The binder covers a mostly helical surface of a DH domain-containing protein from Agaricomycetes. Aromatic and aliphatic side chains form a long strip there, interspersed with charged residues. The binder itself is a 70-residue minibinder with two helices joined by a loop.

Target sequence: MVHRPTDSRLLSSLLSHEKDYIKALTDVLNASLSSRASLSAFAAASPPPLSSLILSIASSLAPVDDALQRYALAVEEWREMLTQIKILEDSVANTLRDREILYGFF

Starting binder: MSEAAKKMIAALEGAIAKVSGLAQYLANKIDEIGEDGEELKEEKKLYKLGYAKLMKIIKEAKEVIKVLKS

A model of the two together, with the target as the first chain:
Amino acid sequence: MVHRPTDSRLLSSLLSHEKDYIKALTDVLNASLSSRASLSAFAAASPPPLSSLILSIASSLAPVDDALQRYALAVEEWREMLTQIKILEDSVANTLRDREILYGFF
Amino acid sequence: MSEAAKKMIAALEGAIAKVSGLAQYLANKIDEIGEDGEELKEEKKLYKLGYAKLMKIIKEAKEVIKVLKS
């Protein structure tokens, strides 16, 4: 049996991509917050009925941002667990390699 | 529905499919260890916790899709 050092590379690559994914999600959420703040400020400077229309648009975006925030948090929690899984997988692979070396005389 | 919402829904559906595959991988690892994996007891526990996190990702992704469609 051949132990490949590259078995852990897929997990390491996944961890890196998940980190980048979380950053992208966070950047989108921050941009949305800034956009909603700008809409609110513009509405405050606008007369009715325009002000009410603009505020309605801004408020319709809040549920989407709330749901996306919860999704991003779930992804972050998974990435943390994925780190633990990689550590455990690396430990098992090392143990199997050690057993293969030890018993390979037979 | 806006074009941006449609693209986000498609991306989330793809993420759900990918995450479901990873959840199945962990389930298979848990089954491989079984009750005879005494020295791998902590590994099995972490796999179960990881599985739970993946299922939460799926749940929250579906909720975003639901809100986007409303």
């Amino acid at each position: 049996m051949v132990h490949r050092p590259t078995d852990s590379r897929l997990l390491s690559s996944l961890l890196s991509h998940e980190k980048d994914y979380i950053k992208a999600l966070t950047d989108v959420l921050n941009a949305s917050l800034s956009s909603r703040a700008s809409l609110s400020a513009f509405a405050a400077a606008s007369p009715p009925p325009l002000s009410s229309l603009i505020l309605s648009i801004a408020s319709s975006l809040a549920p989407v941002d709330d749901a996306l925030q919860r999704y991003a948090l779930a992804v972050e929690e998974w990435r943390e667990m994925l780190t633990q899984i990689k550590i455990l997988e690396d430990s098992v692979a090392n143990t199997l390699r050690d057993r293969e070396i030890l018993y390979g005389f037979f | 529905m806006s074009e941006a919402a449609k693209k986000m829904i498609a991306a989330l559906e793809g993420a759900i499919a990918k995450v479901s595959g990873l959840a199945q991988y962990l389930a298979n690892k848990i089954d491989e260890i079984g009750e005879d994996g005494e020295e791998l007891k902590e590994e099995k526990k972490l796999y179960k916790l990881g599985y739970a996190k993946l299922m939460k990702i799926i749940k929250e992704a579906k909720e975003v899709i639901k809100v986007l469609k409303s």

All the structures and binding outcomes here come from computation, and none has been measured. Each candidate adds mutations to the current lead, meaning the best binder so far, beginning with the starting design.

## Positions 50 and 56

The binder's Gly50 only grazes target Trp78 and Met81, as its Lys56 does target Ala74 and Glu77. What effect does p.Gly50Leu/p.Lys56Tyr have? Predicted binding suffers badly. The candidate has no reliable bound structure. The bulkier side chains may crowd the interface, but neither mutation can be blamed individually.

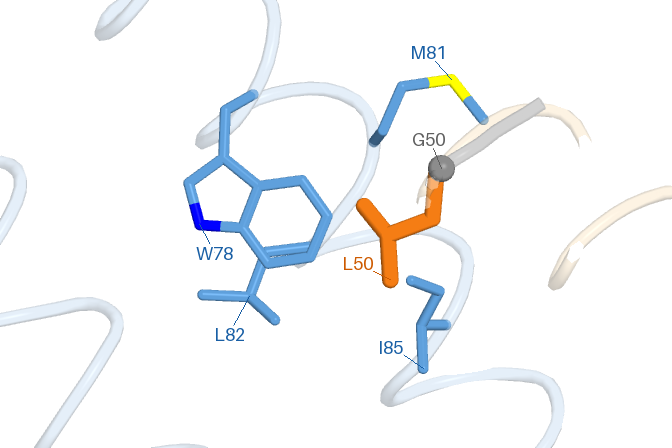
Close-up of p.Gly50Leu laid onto the earlier pose, with the old residue gray, the new one orange, and target Trp78, Met81, Leu82 and Ile85 blue. In every panel, a dashed line is a polar contact in that particular model; the discussion ignores those that don't recur across predictions.

## Tyrosine at 53

The binder's Lys53 lies against target Trp78 and Met81 and forms a salt bridge with Glu77. Is p.Lys53Tyr positive, negative or null for affinity? Strongly negative, by prediction. No convincing pose emerges. Lysine offers a flexible hydrocarbon stem with a charged tip, and a rigid, neutral ring probably cannot fill both roles.

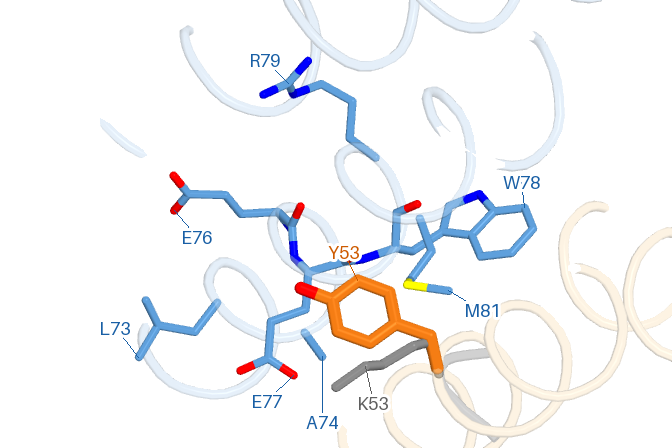
The p.Lys53Tyr candidate laid onto the earlier pose, near target Glu77, Trp78 and Met81.

## Positions 53 and 57

A turn beyond Lys53 and its salt bridge, the binder's Ile57 nestles among target Tyr71, Ala74, Val75 and Trp78. Does p.Lys53Gln/p.Ile57Leu leave binding better or worse? Far worse, as modelled. The binder's placement becomes uncertain. The lost charge, the altered branching in a snug site, or both could be responsible.

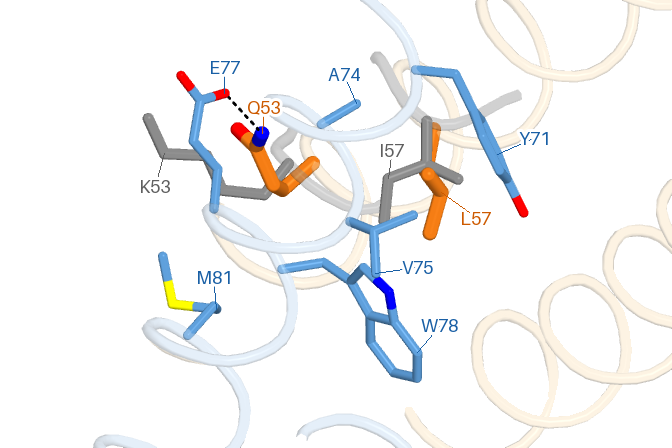
The p.Lys53Gln/p.Ile57Leu pair beside target Tyr71, Ala74, Val75, Glu77, Trp78 and Met81.

## Isoleucine at 60

The binder's Glu60 rests against target Arg70 and Tyr71, pairing its charge with the arginine. Does p.Glu60Ile weaken binding? Yes, it is predicted to. There is no dependable pose to inspect, but loss of the salt bridge is a plausible cause.

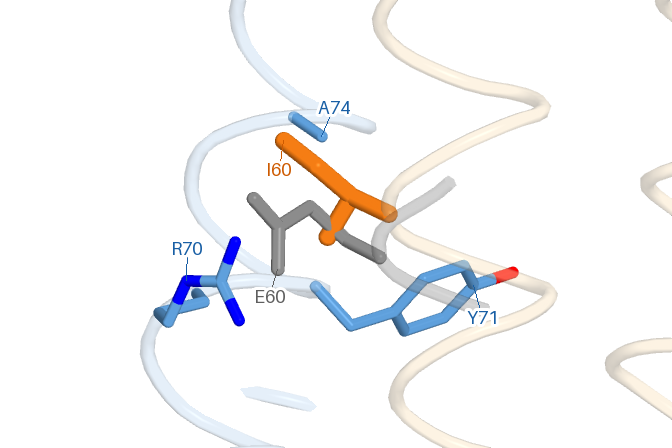
The site of p.Glu60Ile, with target Arg70, Tyr71 and Ala74.

## Glutamine at 49

The binder's Leu49 leans on target Met81. Is the p.Leu49Gln version a better binder? Yes, it is predicted to be far better, and it becomes the current lead.

Gln49 still touches Met81. Elsewhere, binder Lys29 gains a hydrogen bond to the backbone of target Arg4, and binder Glu43 now contacts and hydrogen bonds to target His3. These additions may help, though the contact at position 49 does not itself explain the gain.

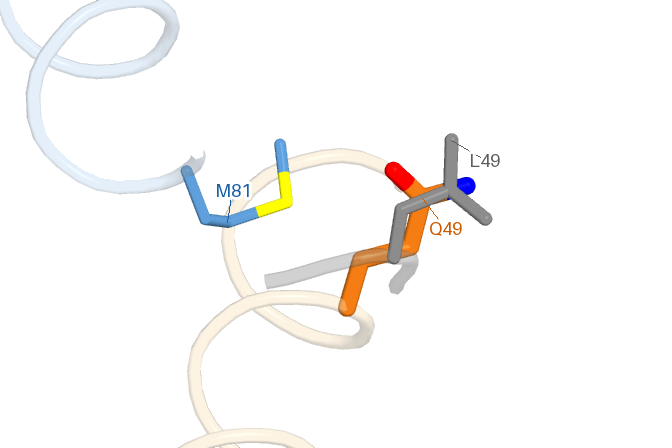
The p.Leu49Gln mutation next to target Met81.

## Positions 46 and 67

In the new lead, Leu46 meets target Gln84, Ile85 and Leu88, while Val67 meets target Pro63 and Val64. How does p.Leu46Phe/p.Val67Leu affect binding? Computed binding falls sharply.

Leu67 keeps the same partners, but Phe46 sits against target Met81 and Ile85, and the binder shifts. Despite some new packing, the hydrogen bonds to target His3 and Arg4 disappear, and binder Leu26 leaves target Trp78. Extra bulk at either position may push the binder out of place.

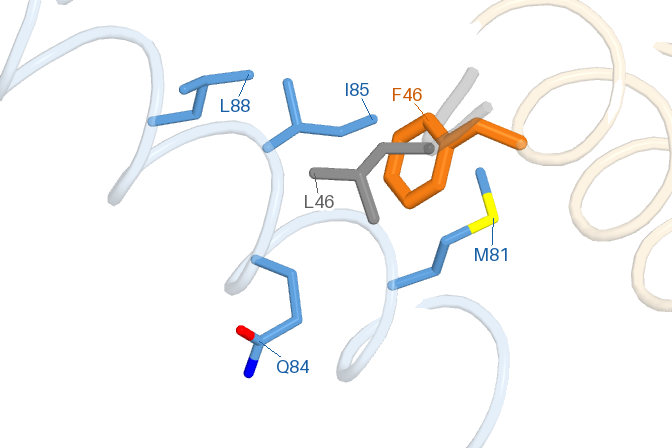
A view of p.Leu46Phe among target Met81, Gln84, Ile85 and Leu88.

## Arginine at 53

The lead's Lys53 still spans target Glu77, Trp78 and Met81. Does p.Lys53Arg rate as positive, negative or null? The expected effect on affinity is heavily negative. The binder cannot be placed with confidence. Since arginine keeps the positive charge, the site probably also depends on lysine's length or slimmer tip.

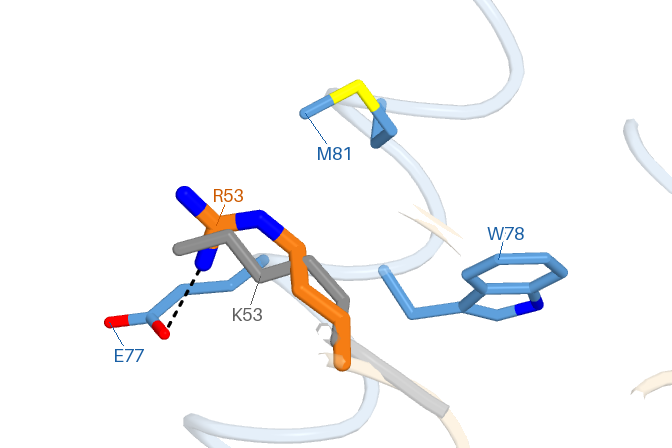
The p.Lys53Arg mutation facing target Glu77, Trp78 and Met81.

## Phenylalanine at 36

Asp36, in the binder's loop, has no consistent contact with the target. Is binding better or worse with p.Asp36Phe? Worse, according to the prediction.

Phe36 reaches target Arg99 and the pose moves, creating contacts with target Leu14, Glu89 and Leu96 while breaking the hydrogen bonds to His3 and Arg4. The ring may draw the binder into a less favorable arrangement.

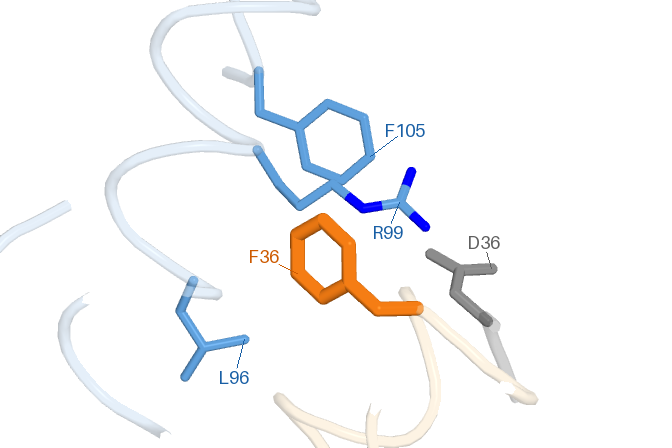
The site of p.Asp36Phe, with the old binder laid onto the new pose near target Leu96, Arg99 and Phe105.

## Positions 29 and 43

The binder's Lys29 hydrogen bonds to the backbone of target Arg4. Its Glu43 hydrogen bonds to target His3, touches Leu88 and sits near the similarly charged Glu89. Does p.Lys29Leu/p.Glu43Leu weaken binding? No, predicted binding looks unaffected, and the lead stays.

Leu29 has no steady partner, while Leu43 lies against target His3, Leu88 and Glu89. Binder Glu39 gains hydrogen bonds to target Ser91 and Thr95. These and the relief of charge repulsion may offset the bonds lost.

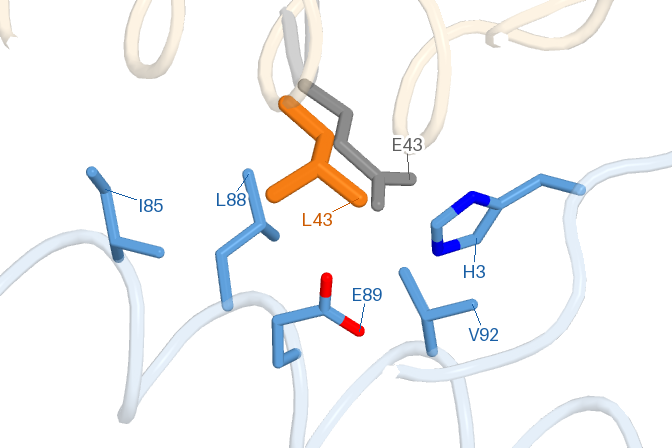
Close-up of p.Glu43Leu with target His3, Ile85, Leu88, Glu89 and Val92.

## Tyrosine at 32

Glu32, late in the binder's first helix, touches target Met1. Does p.Glu32Tyr make a better binder? No, the two are on par as modelled. Tyr32 contacts target Val2 instead, apparently an even trade at the tip of the chain.

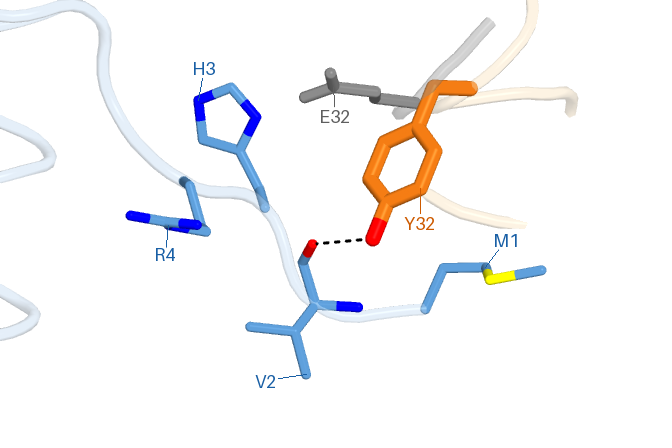
The p.Glu32Tyr mutation alongside target Met1, Val2, His3 and Arg4.

## Positions 40 and 56

The binder's Leu40 just brushes target His3, and its Lys56 brushes target Ala74. What does p.Leu40Ser/p.Lys56Arg do to binding? It is predicted to leave it essentially unaltered. Ser40 makes no lasting contact and Arg56 still skims Ala74, so there was probably little to lose.

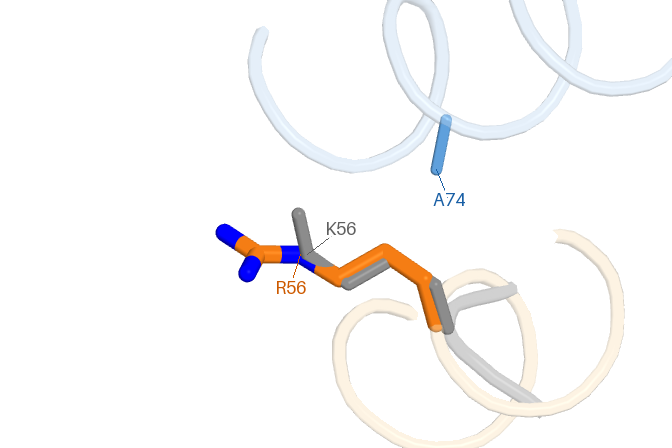
A view of p.Lys56Arg near target Ala74.

## Positions 19 and 43

Val19, on the binder's first helix, has no regular target partner, while Glu43 remains beside target His3, Leu88 and Glu89. Is p.Val19Tyr/p.Glu43Leu positive, negative or null for affinity? Positive, by prediction, and both mutations join Gln49 in the current lead.

Tyr19 lies against target Glu18 and Tyr21 and hydrogen bonds to the glutamate. Leu43 meets target Leu88 and Glu89 without charge repulsion. Binder Lys18, Leu22 and Tyr25 engage target Glu18, Leu14 and Asp7 respectively, although Leu22 leaves target Trp78 and binder Lys29 loses its bond to target Arg4. Broader engagement of the first helix plausibly helps, but neither mutation is tested alone, so the credit belongs to the pair.

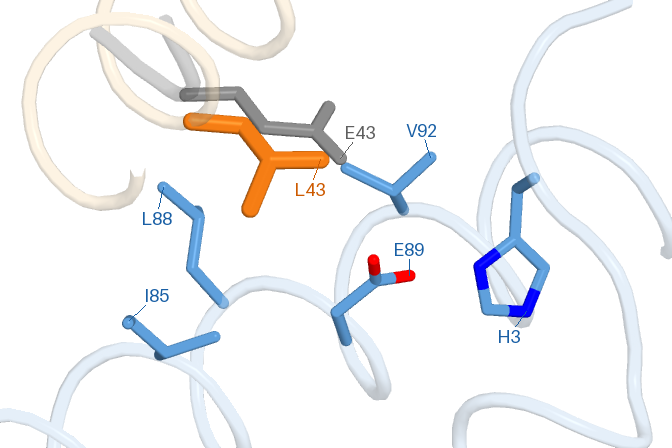
The p.Glu43Leu mutation amid target His3, Ile85, Leu88, Glu89 and Val92.

## Positions 32 and 42

The binder's Glu32 now forms a salt bridge with target Arg4, and its Glu42 rests on target Leu88. Does p.Glu32Gln/p.Glu42Asn leave binding better or worse? Neither; computed binding looks about equal. Both amides make only glancing contact, and several interactions with target Val2 fade, suggesting that this edge contributes little.

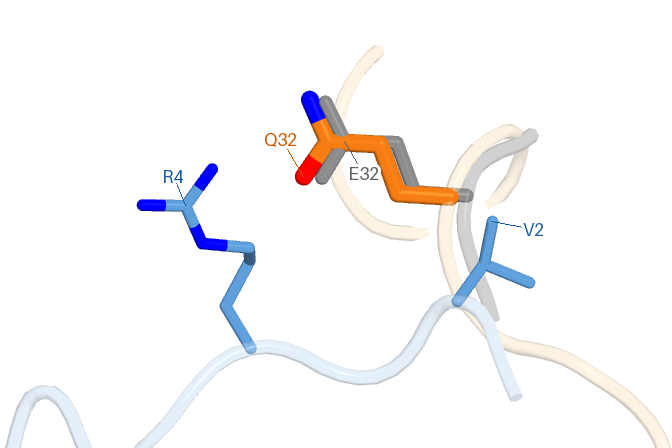
The site of p.Glu32Gln, with target Val2 and Arg4.

## Asparagine at 46

The lead's Leu46 contacts target Met81, Gln84, Ile85 and Leu88. Does p.Leu46Asn weaken binding? No, it looks unaffected in the model. Asn46 retains Met81 and Leu88. The site apparently accepts a compact polar residue, which fits with, but does not prove, a size problem for the earlier phenylalanine.

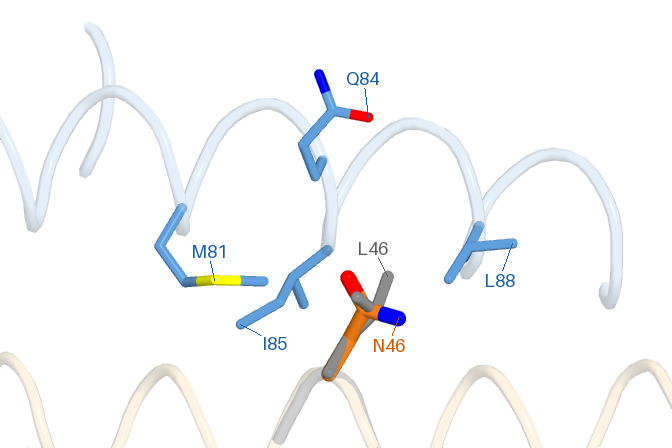
Close-up of p.Leu46Asn against target Met81, Gln84, Ile85 and Leu88.

## Tryptophan at 49

The binder's Gln49 sits on target Met81. Is the p.Gln49Trp version a better binder? No, they are predicted to be on par.

Trp49 keeps that contact, while binder Leu43 gains target His3 and binder Tyr25 loses target Asp7 and Leu10. With a large aromatic matching glutamine, polarity alone seems unlikely to explain glutamine's earlier advantage over leucine.

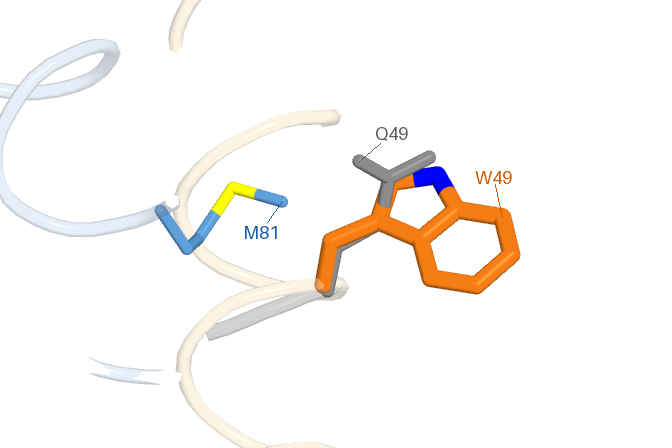
The p.Gln49Trp mutation beside target Met81.

## Tryptophan at 54

The binder's Leu54 presses against target Trp78. What is the effect of p.Leu54Trp? Modelled binding suffers. Trp54 hardly meets Trp78, and although contacts form with target Ala74 and Val75, hydrogen bonds to target Asp7 and Ser91 are lost. The indole is probably too large for leucine's space.

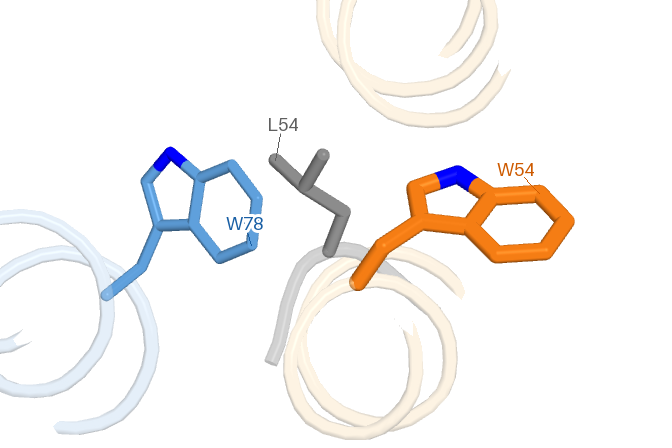
A view of p.Leu54Trp with target Trp78.

## Threonine at 39

The binder's Glu39 touches target Leu88 and Val92 and hydrogen bonds to Ser91 and Thr95. Is p.Glu39Thr positive, negative or null? Most likely null for predicted affinity. The shorter Thr39 keeps only Val92. The lost hydrogen bonds may be worth little because water can replace them.

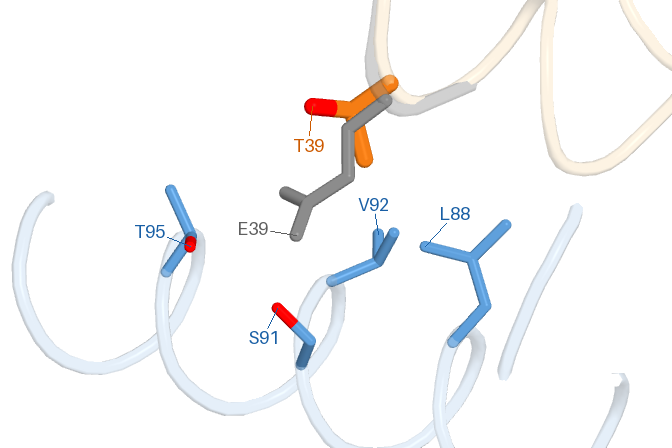
The p.Glu39Thr mutation near target Leu88, Ser91, Val92 and Thr95.

## What this target wants

The best design overall carries p.Val19Tyr/p.Glu43Leu/p.Leu49Gln. It is predicted to bind far better than the start, with a confidently modelled interface.

Final binder: MSEAAKKMIAALEGAIAKYSGLAQYLANKIDEIGEDGEELKELKKLYKQGYAKLMKIIKEAKEVIKVLKS

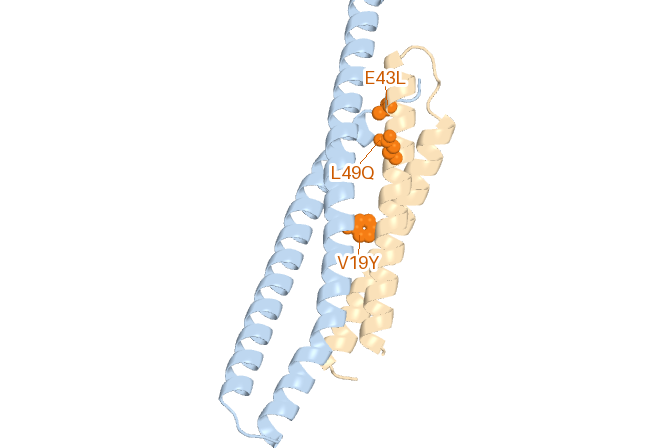
The whole final complex, with the target pale blue, the binder pale orange and the side chains that differ from the start as orange spheres.

The predictions favor a second helix fitted closely to the target's strip from Tyr71 through Trp78 to Met81. The clearest preference is lysine at binder position 53, paired with target Glu77. Leucine suits position 54 against target Trp78, and glutamate suits position 60 opposite target Arg70. Binder Gly50 and Ile57 are prudent to keep, though each is changed only alongside another residue.

Around that core, the predictions favor glutamine over leucine at binder position 49, with tryptophan doing about as well as glutamine. They also favor Tyr19 and Leu43 together, which place a hydrogen-bonding aromatic by target Glu18 and an uncharged side chain by target Glu89.

Binder positions 32, 39, 40 and 42 tolerate the replacements tried, as do 46 with asparagine and 56 with arginine. The mutations to avoid, on these predictions, are replacing Lys53 (even with arginine), making position 60 hydrophobic, putting a large ring at 36 or 54, and adding bulk jointly at 50 and 56 or at 46 and 67.